Student: The target is peptide methionine sulfoxide reductase MsrB from Methylibium petroleiphilum.

Target sequence: MSSTDDKPRKVQKTEAEWRAQLDPMQFEVTRHGATERAFTGKYADHWQEGVYHCVGCNAPLFDSGTKFDAGCGWPSYFQPLRGEIIDRVVDRSHGMVRVEVRCQDCGAHLGHVFPDGPEPTGERYCINSASLGFEPRK

Starting binder sequence: REITPELLRKAERVAEEAKREFPEVKFAKVFEYGDKLVIFARIEGGKAISVNALKLKANFVKNEIDPELRRIREFIVEKLR

The two are predicted to dock like this:
């Protein structure tokens, strides 16, 4: 897993700028690829209707209607709002082959996508709460 | 065999009926994805089921033989039949 993101992004900031904007957990997860502990995140047991957005750049990422309890202890979704808002990168770290997902607009690490999700997509986006903010739907 | 406007309207009615019939169903909506038409229903606590409206086949979302989800599945499949 890369510790830096060198792809051109719609939203670009220095590490110092991200560190000033983000709290320590948000920074470590989104910029350095850390994973929050299972069952501890703000959105792990959160079922309010609305939109989950990138904590860094506010890009809308997931609708609450696609959220489900996968039993894994992280917020899980079967579909992003749009396919192109998720950047997918092969991740060979930790002796595994996984697909890392990042925010397309700012490069924030979000989590991983797995092929064991429900229909219609068969996909499970397993996402760190620290990568997300939430906008309630009225 | 294929997604028609009639099947889409039927699936939408069944999703709404499931919410009325089962108070524990907090979300139910129809999703169209490729050639699939799926009713996705979620109960309190986030456990969920997907029912393919074309194949009349359901998948429980991970690791659960949950009696509530079984009853919801049976209701949805019968109404789609």

Tutor: All structures and binding outcomes here are computed predictions, not measurements.

Student: The first trial changes the binder by F31T+G45H+S50R. What happens?

Tutor: It ranks far worse, and the starting design remains the baseline. Originally, binder F31 rests against target T66, F78 and P120, binder S50 hydrogen-bonds to the backbone of target E119, and binder G45 grazes target W47 and D69. The variant cannot be placed reliably on the target. Losing an aromatic ring or adding bulk at either small residue could be responsible.

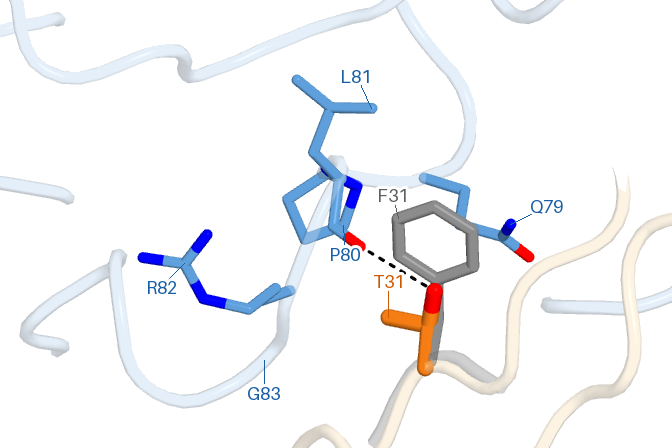
F31T with the old binder overlaid on the new pose, showing the old side chain in gray, the new one in orange and target Q79 to G83 in blue. Each close-up shows one of several predicted models, with close polar atoms joined by dashes; the text follows the consensus of the predictions, so the two can differ.

Student: What about F31Y alone?

Tutor: It ranks about the same, so the baseline stays. Tyrosine keeps a ring on the binder's first strand against target T66 and F78, and adds a hydrogen bond to the target's G65 backbone. Contact with target P120 disappears, so the gains and losses may cancel.

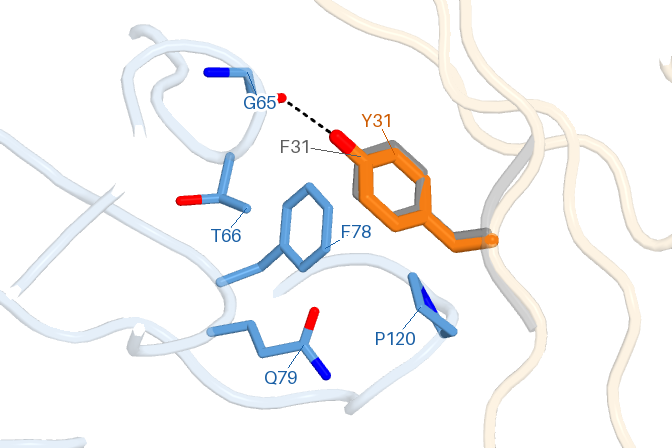
F31Y beside target G65, T66, F78 and P120.

Student: And the same replacement earlier on that strand, F27Y?

Tutor: The predicted effect is slightly negative, and it is dropped. Either ring lies against target G65, and the added hydroxyl finds no hydrogen bond to the target. Elsewhere, binder V61 reaches target A70 while binder F31 loses target T66, which does not clearly explain the small decline.

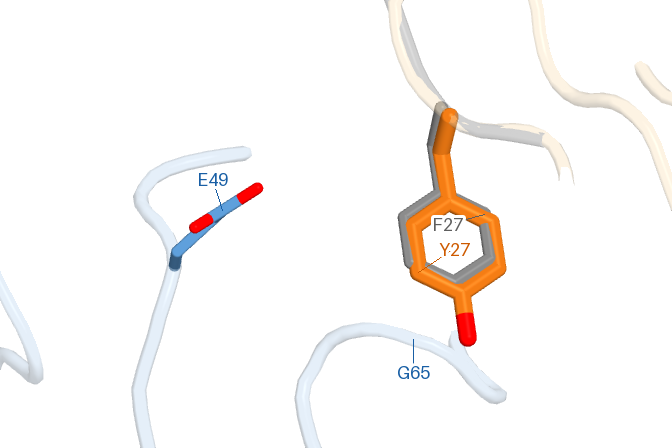
F27Y near target E49 and G65.

Student: What does A48V do on the third strand?

Tutor: It comes out far behind in the prediction. The binder's alanine only brushes target F68, whereas valine presses against it. Other contacts form too, although binder F31 loses target T66. The contacts do not explain so large a setback; perhaps a branched side chain fits poorly here. Alanine stays.

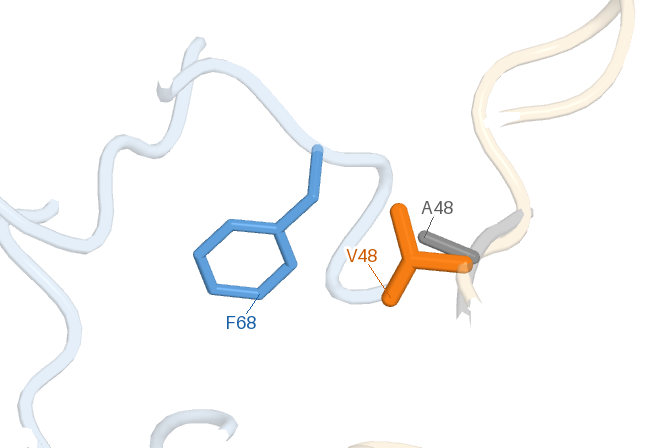
A48V next to target F68.

Student: How does F27H+F31Y fare?

Tutor: This pair ranks better and becomes the baseline. Binder H27 still lies against target G65, but also hydrogen-bonds to its backbone, as does binder Y31. Phenylalanine's side chain can make no such bond. Since F31Y alone is neutral, histidine appears to make the difference, either by itself or together with the tyrosine.

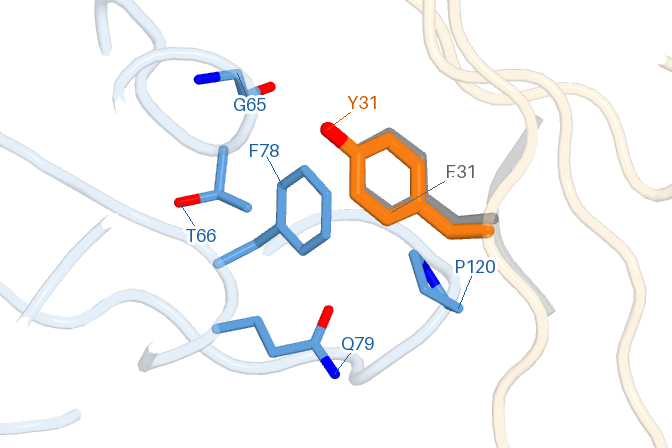
F31Y from the paired replacement, with target G65, T66, F78 and P120.

Student: What happens with F40N on the second strand?

Tutor: The predicted effect is strongly negative, so F40 stays. In the baseline, this binder ring meets target F78 and P118. With asparagine, no dependable arrangement of the complex emerges. A small polar amide is probably a poor substitute for a ring covering this hydrophobic patch.

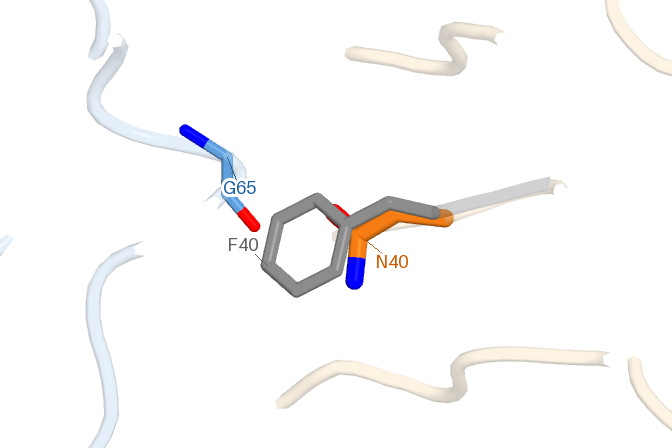
F40N with the old binder overlaid on the new pose, near target G65.

Student: And N59Q on the fourth strand?

Tutor: It comes out ahead in the prediction and is carried forward. Binder N59 hardly reaches target E119, while glutamine hydrogen-bonds to that residue's backbone and rests against target P118. The extra methylene plausibly gives the same amide group the reach it needs. Binder K36 and K62 also gain contacts, though binder F40 loses target P118.

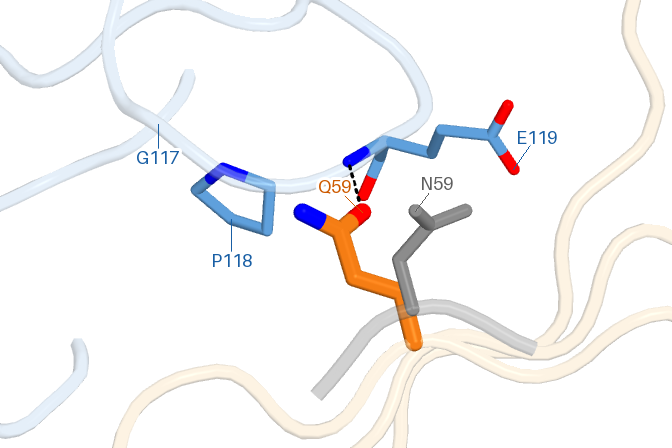
N59Q beside target G117, P118 and E119.

Student: What does F40S give?

Tutor: It ranks far worse and is discarded. Serine only skims target G65 and F78, where the ring sits firmly against F78. Binder H27 and R42 pick up target E49 but lose their hydrogen bonds to target G65 and K67, respectively. The backbone bond between binder G46 and target D69 also goes. Together with F40N, this suggests that the ring helps seat the surrounding interface.

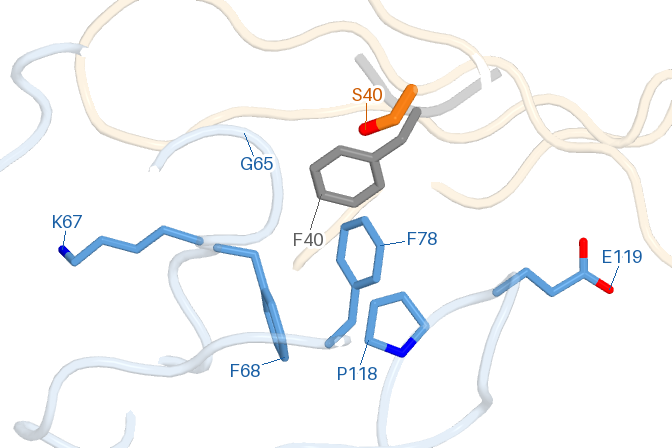
F40S among target G65, F68, F78 and P118.

Student: How about Y33M+N52D?

Tutor: The predicted effect is negative, and neither is kept. Binder M33 preserves tyrosine's contacts with target P120 and T121. Binder N52 is only in marginal contact with target E119 in this baseline, and aspartate has no lasting partner. Binder Y31 also loses its hold on target G65 and T66. Repulsion between the aspartate and target E119 is plausible, but so is a cost from removing the ring.

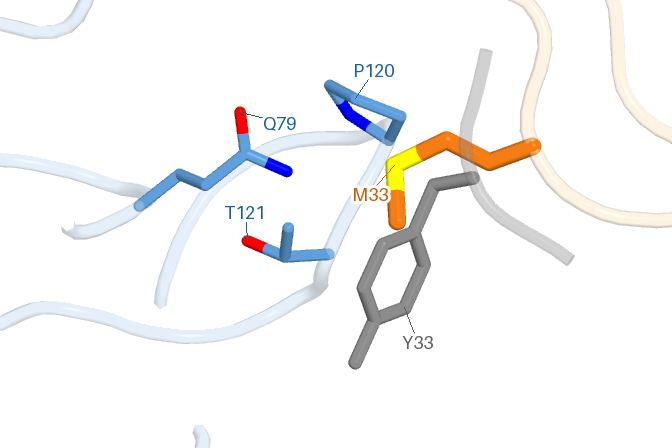
Y33M near target Q79, P120 and T121.

Student: What comes of I3L+V30A+K62G?

Tutor: It ranks slightly better, and all three enter the baseline. Binder positions 3 and 30 make no persistent contact with the target before or after. Binder K62, in a loop, touches target G71 and forms a salt bridge with target D69, and glycine gives these up. The contacts do not explain the gain, which might reflect altered loop flexibility or packing within the binder.

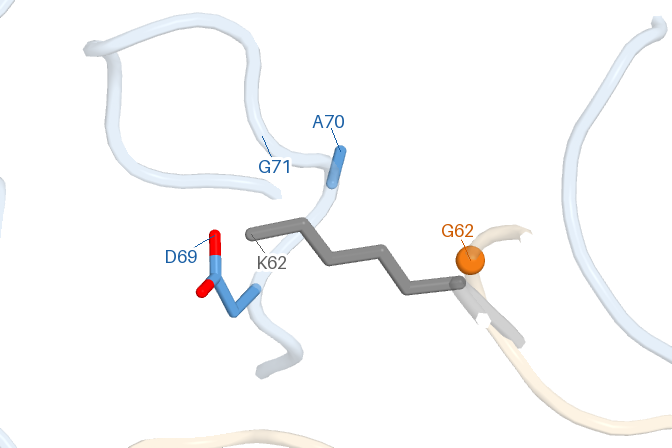
K62G beside target D69, A70 and G71.

Student: What is the effect of Y33H by itself?

Tutor: It comes out behind in the prediction, so tyrosine stays. Histidine still meets target P120 and T121, but binder R42 loses a hydrogen bond to the target's G65 backbone, and binder S50 loses its packing against target E119. The larger tyrosine ring may cover the proline better and so steady other parts of the interface.

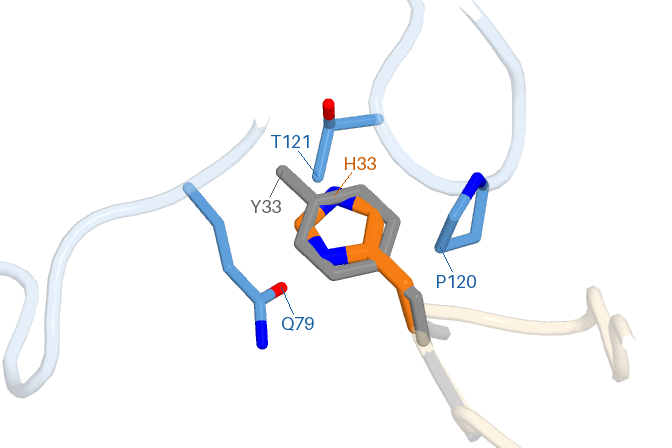
Y33H with target Q79, P120 and T121.

Student: And Y33H+V61I+E64K?

Tutor: This ranks far worse and is set aside. In the baseline, binder Y33 lies against target P120 and T121, binder V61 meets target F68 and P118, and binder E64 has no stable target partner. The variant's placement is too uncertain to read contacts from. It combines a smaller ring, a bulkier loop residue and a charge reversal, and this trial alone cannot separate them.

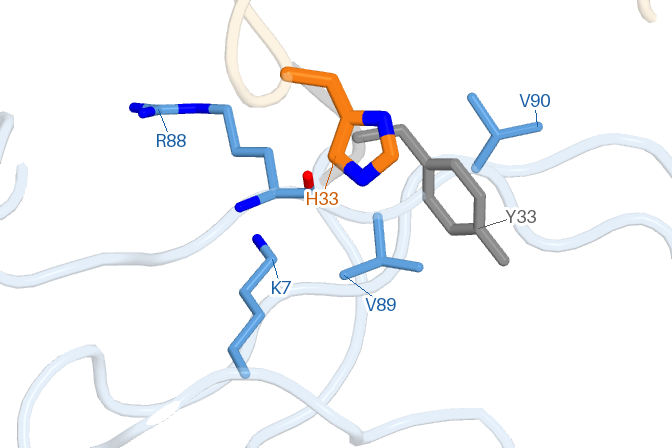
Y33H with the old binder overlaid on the new pose, near target K7, R88, V89 and V90.

Student: Where does H27F+Y33I+Q59S land?

Tutor: Far behind in the prediction, leaving the baseline unchanged. Binder F27 touches target G65 without histidine's hydrogen bond. Binder I33 keeps target P120 but loses T121, and binder S59 loses glutamine's contacts with target P118 and E119. The losses at 27 and 59 fit the earlier suggestions about polarity and reach, though each replacement's share is unknown.

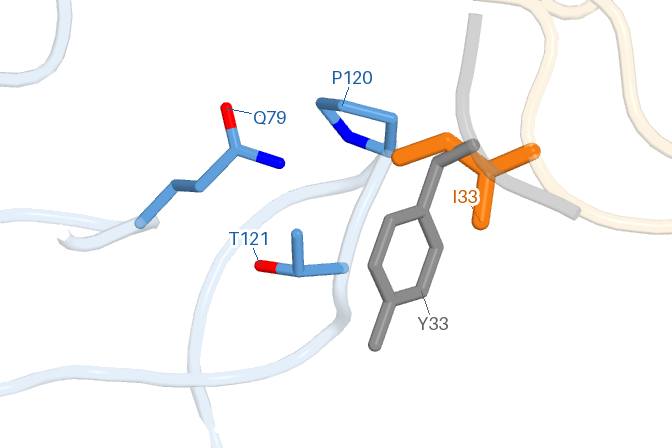
Y33I beside target Q79, P120 and T121.

Student: What about K26T+N52R+Q59Y?

Tutor: It ranks worse and is not adopted. Binder position 26 stays at the fringe of target E49. Binder R52 turns asparagine's hydrogen bond with target E119 into a salt bridge, while binder Y59 leans on E119 but lacks glutamine's backbone bond and its contact with target P118. Binder H27 and R42 also lose their bonds to target G65. These losses may outweigh any benefit from the new charge pair.

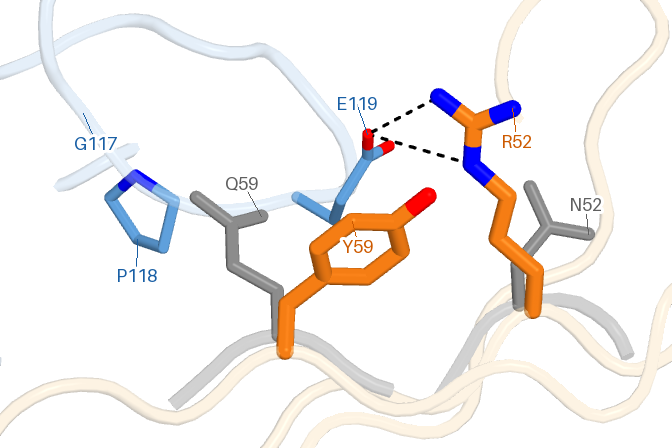
Q59Y and N52R around target G117, P118 and E119.

Student: How does K26Y+H27T+G46V do?

Tutor: The predicted effect is strongly negative, so the baseline holds. Binder Y26, like lysine, scarcely meets target E49. Binder T27 contacts that glutamate in place of target G65. Binder V46 touches target W47 and D69 but lacks glycine's backbone hydrogen bond to D69, and binder R42 trades its bonds to target G65 and K67 for one to the W47 backbone. Glycine may allow a close approach that valine prevents, although G46V is not isolated here.

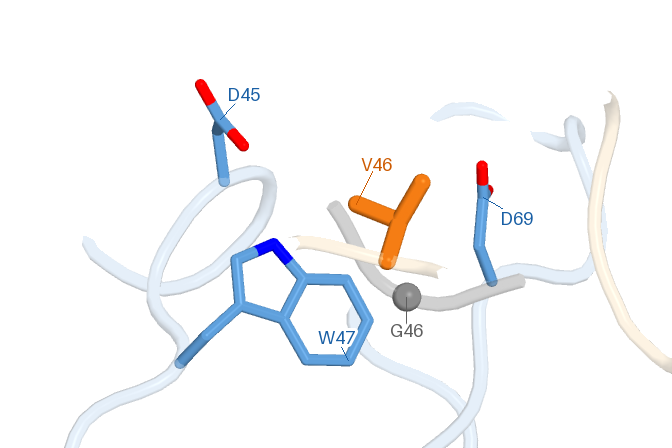
G46V near target D45, W47 and D69.

Student: And Y33H+V61I?

Tutor: It comes out about level, and the baseline is retained. Binder H33 keeps tyrosine's contacts with target P120 and T121, and binder I61 keeps valine's with target F68 and P118. Since Y33H alone ranks worse, isoleucine seems to compensate, perhaps by filling that hydrophobic space more fully. The comparison also implicates binder E64K in the large setback of Y33H+V61I+E64K, for reasons the contacts do not reveal.

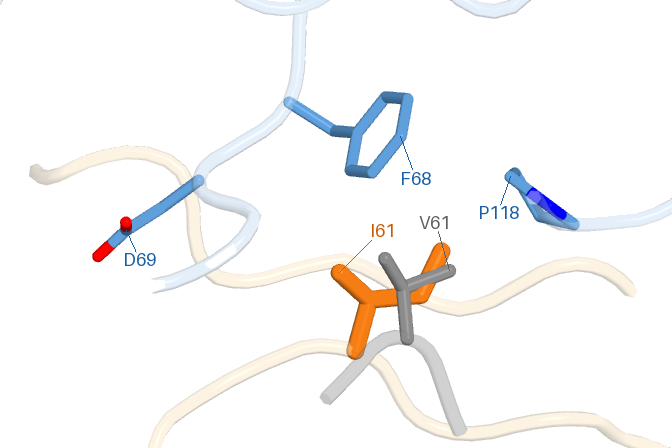
V61I beside target F68, D69 and P118.

Student: Which design is best overall?

Tutor: The one carrying I3L+F27H+V30A+F31Y+N59Q+K62G. It ranks far better than the start, and its interface is predicted with confidence.

Final binder sequence: RELTPELLRKAERVAEEAKREFPEVKHAKAYEYGDKLVIFARIEGGKAISVNALKLKAQFVGNEIDPELRRIREFIVEKLR

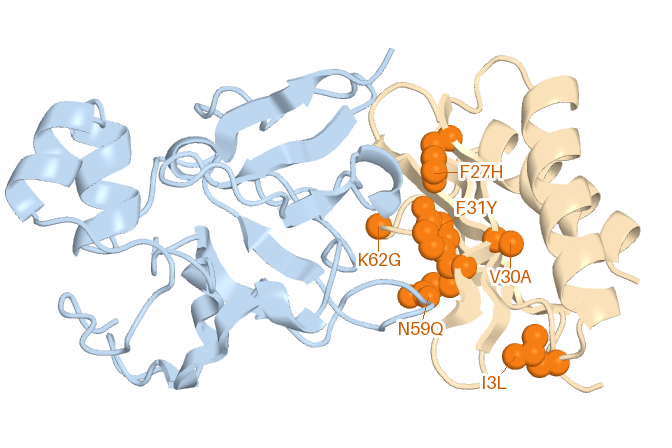
The whole final complex, with the target in pale blue, the binder in pale orange and the side chains that differ from the start as orange spheres.

Student: What does this target want from a binder?

Tutor: The predictions favor hydrophobic cover combined with hydrogen bonds to the target's backbone. For the cover, they favor aromatic binder residues: F40 and Y31 against target F78, and Y33 against target P120 and T121. Binder V38 adds contact with target E119 and P120, and an aliphatic residue at binder 61, valine or possibly isoleucine, suits target F68 and P118.

For the hydrogen bonds, they favor the polar rings of binder H27 and Y31 together at target G65, and an amide long enough to reach the target's E119 backbone, as in binder Q59. The best design also keeps binder R42 bonded to the backbone of target S64, G65 and K67, binder G46 paired with target D69, and binder K36, S50 and N52 around target E119.

The predictions argue against small polar residues at binder 40, valine at 48 and histidine alone at 33. With less certainty, because the evidence comes from combined replacements, they also disfavor lysine at binder 64 and added bulk at 46 or 50.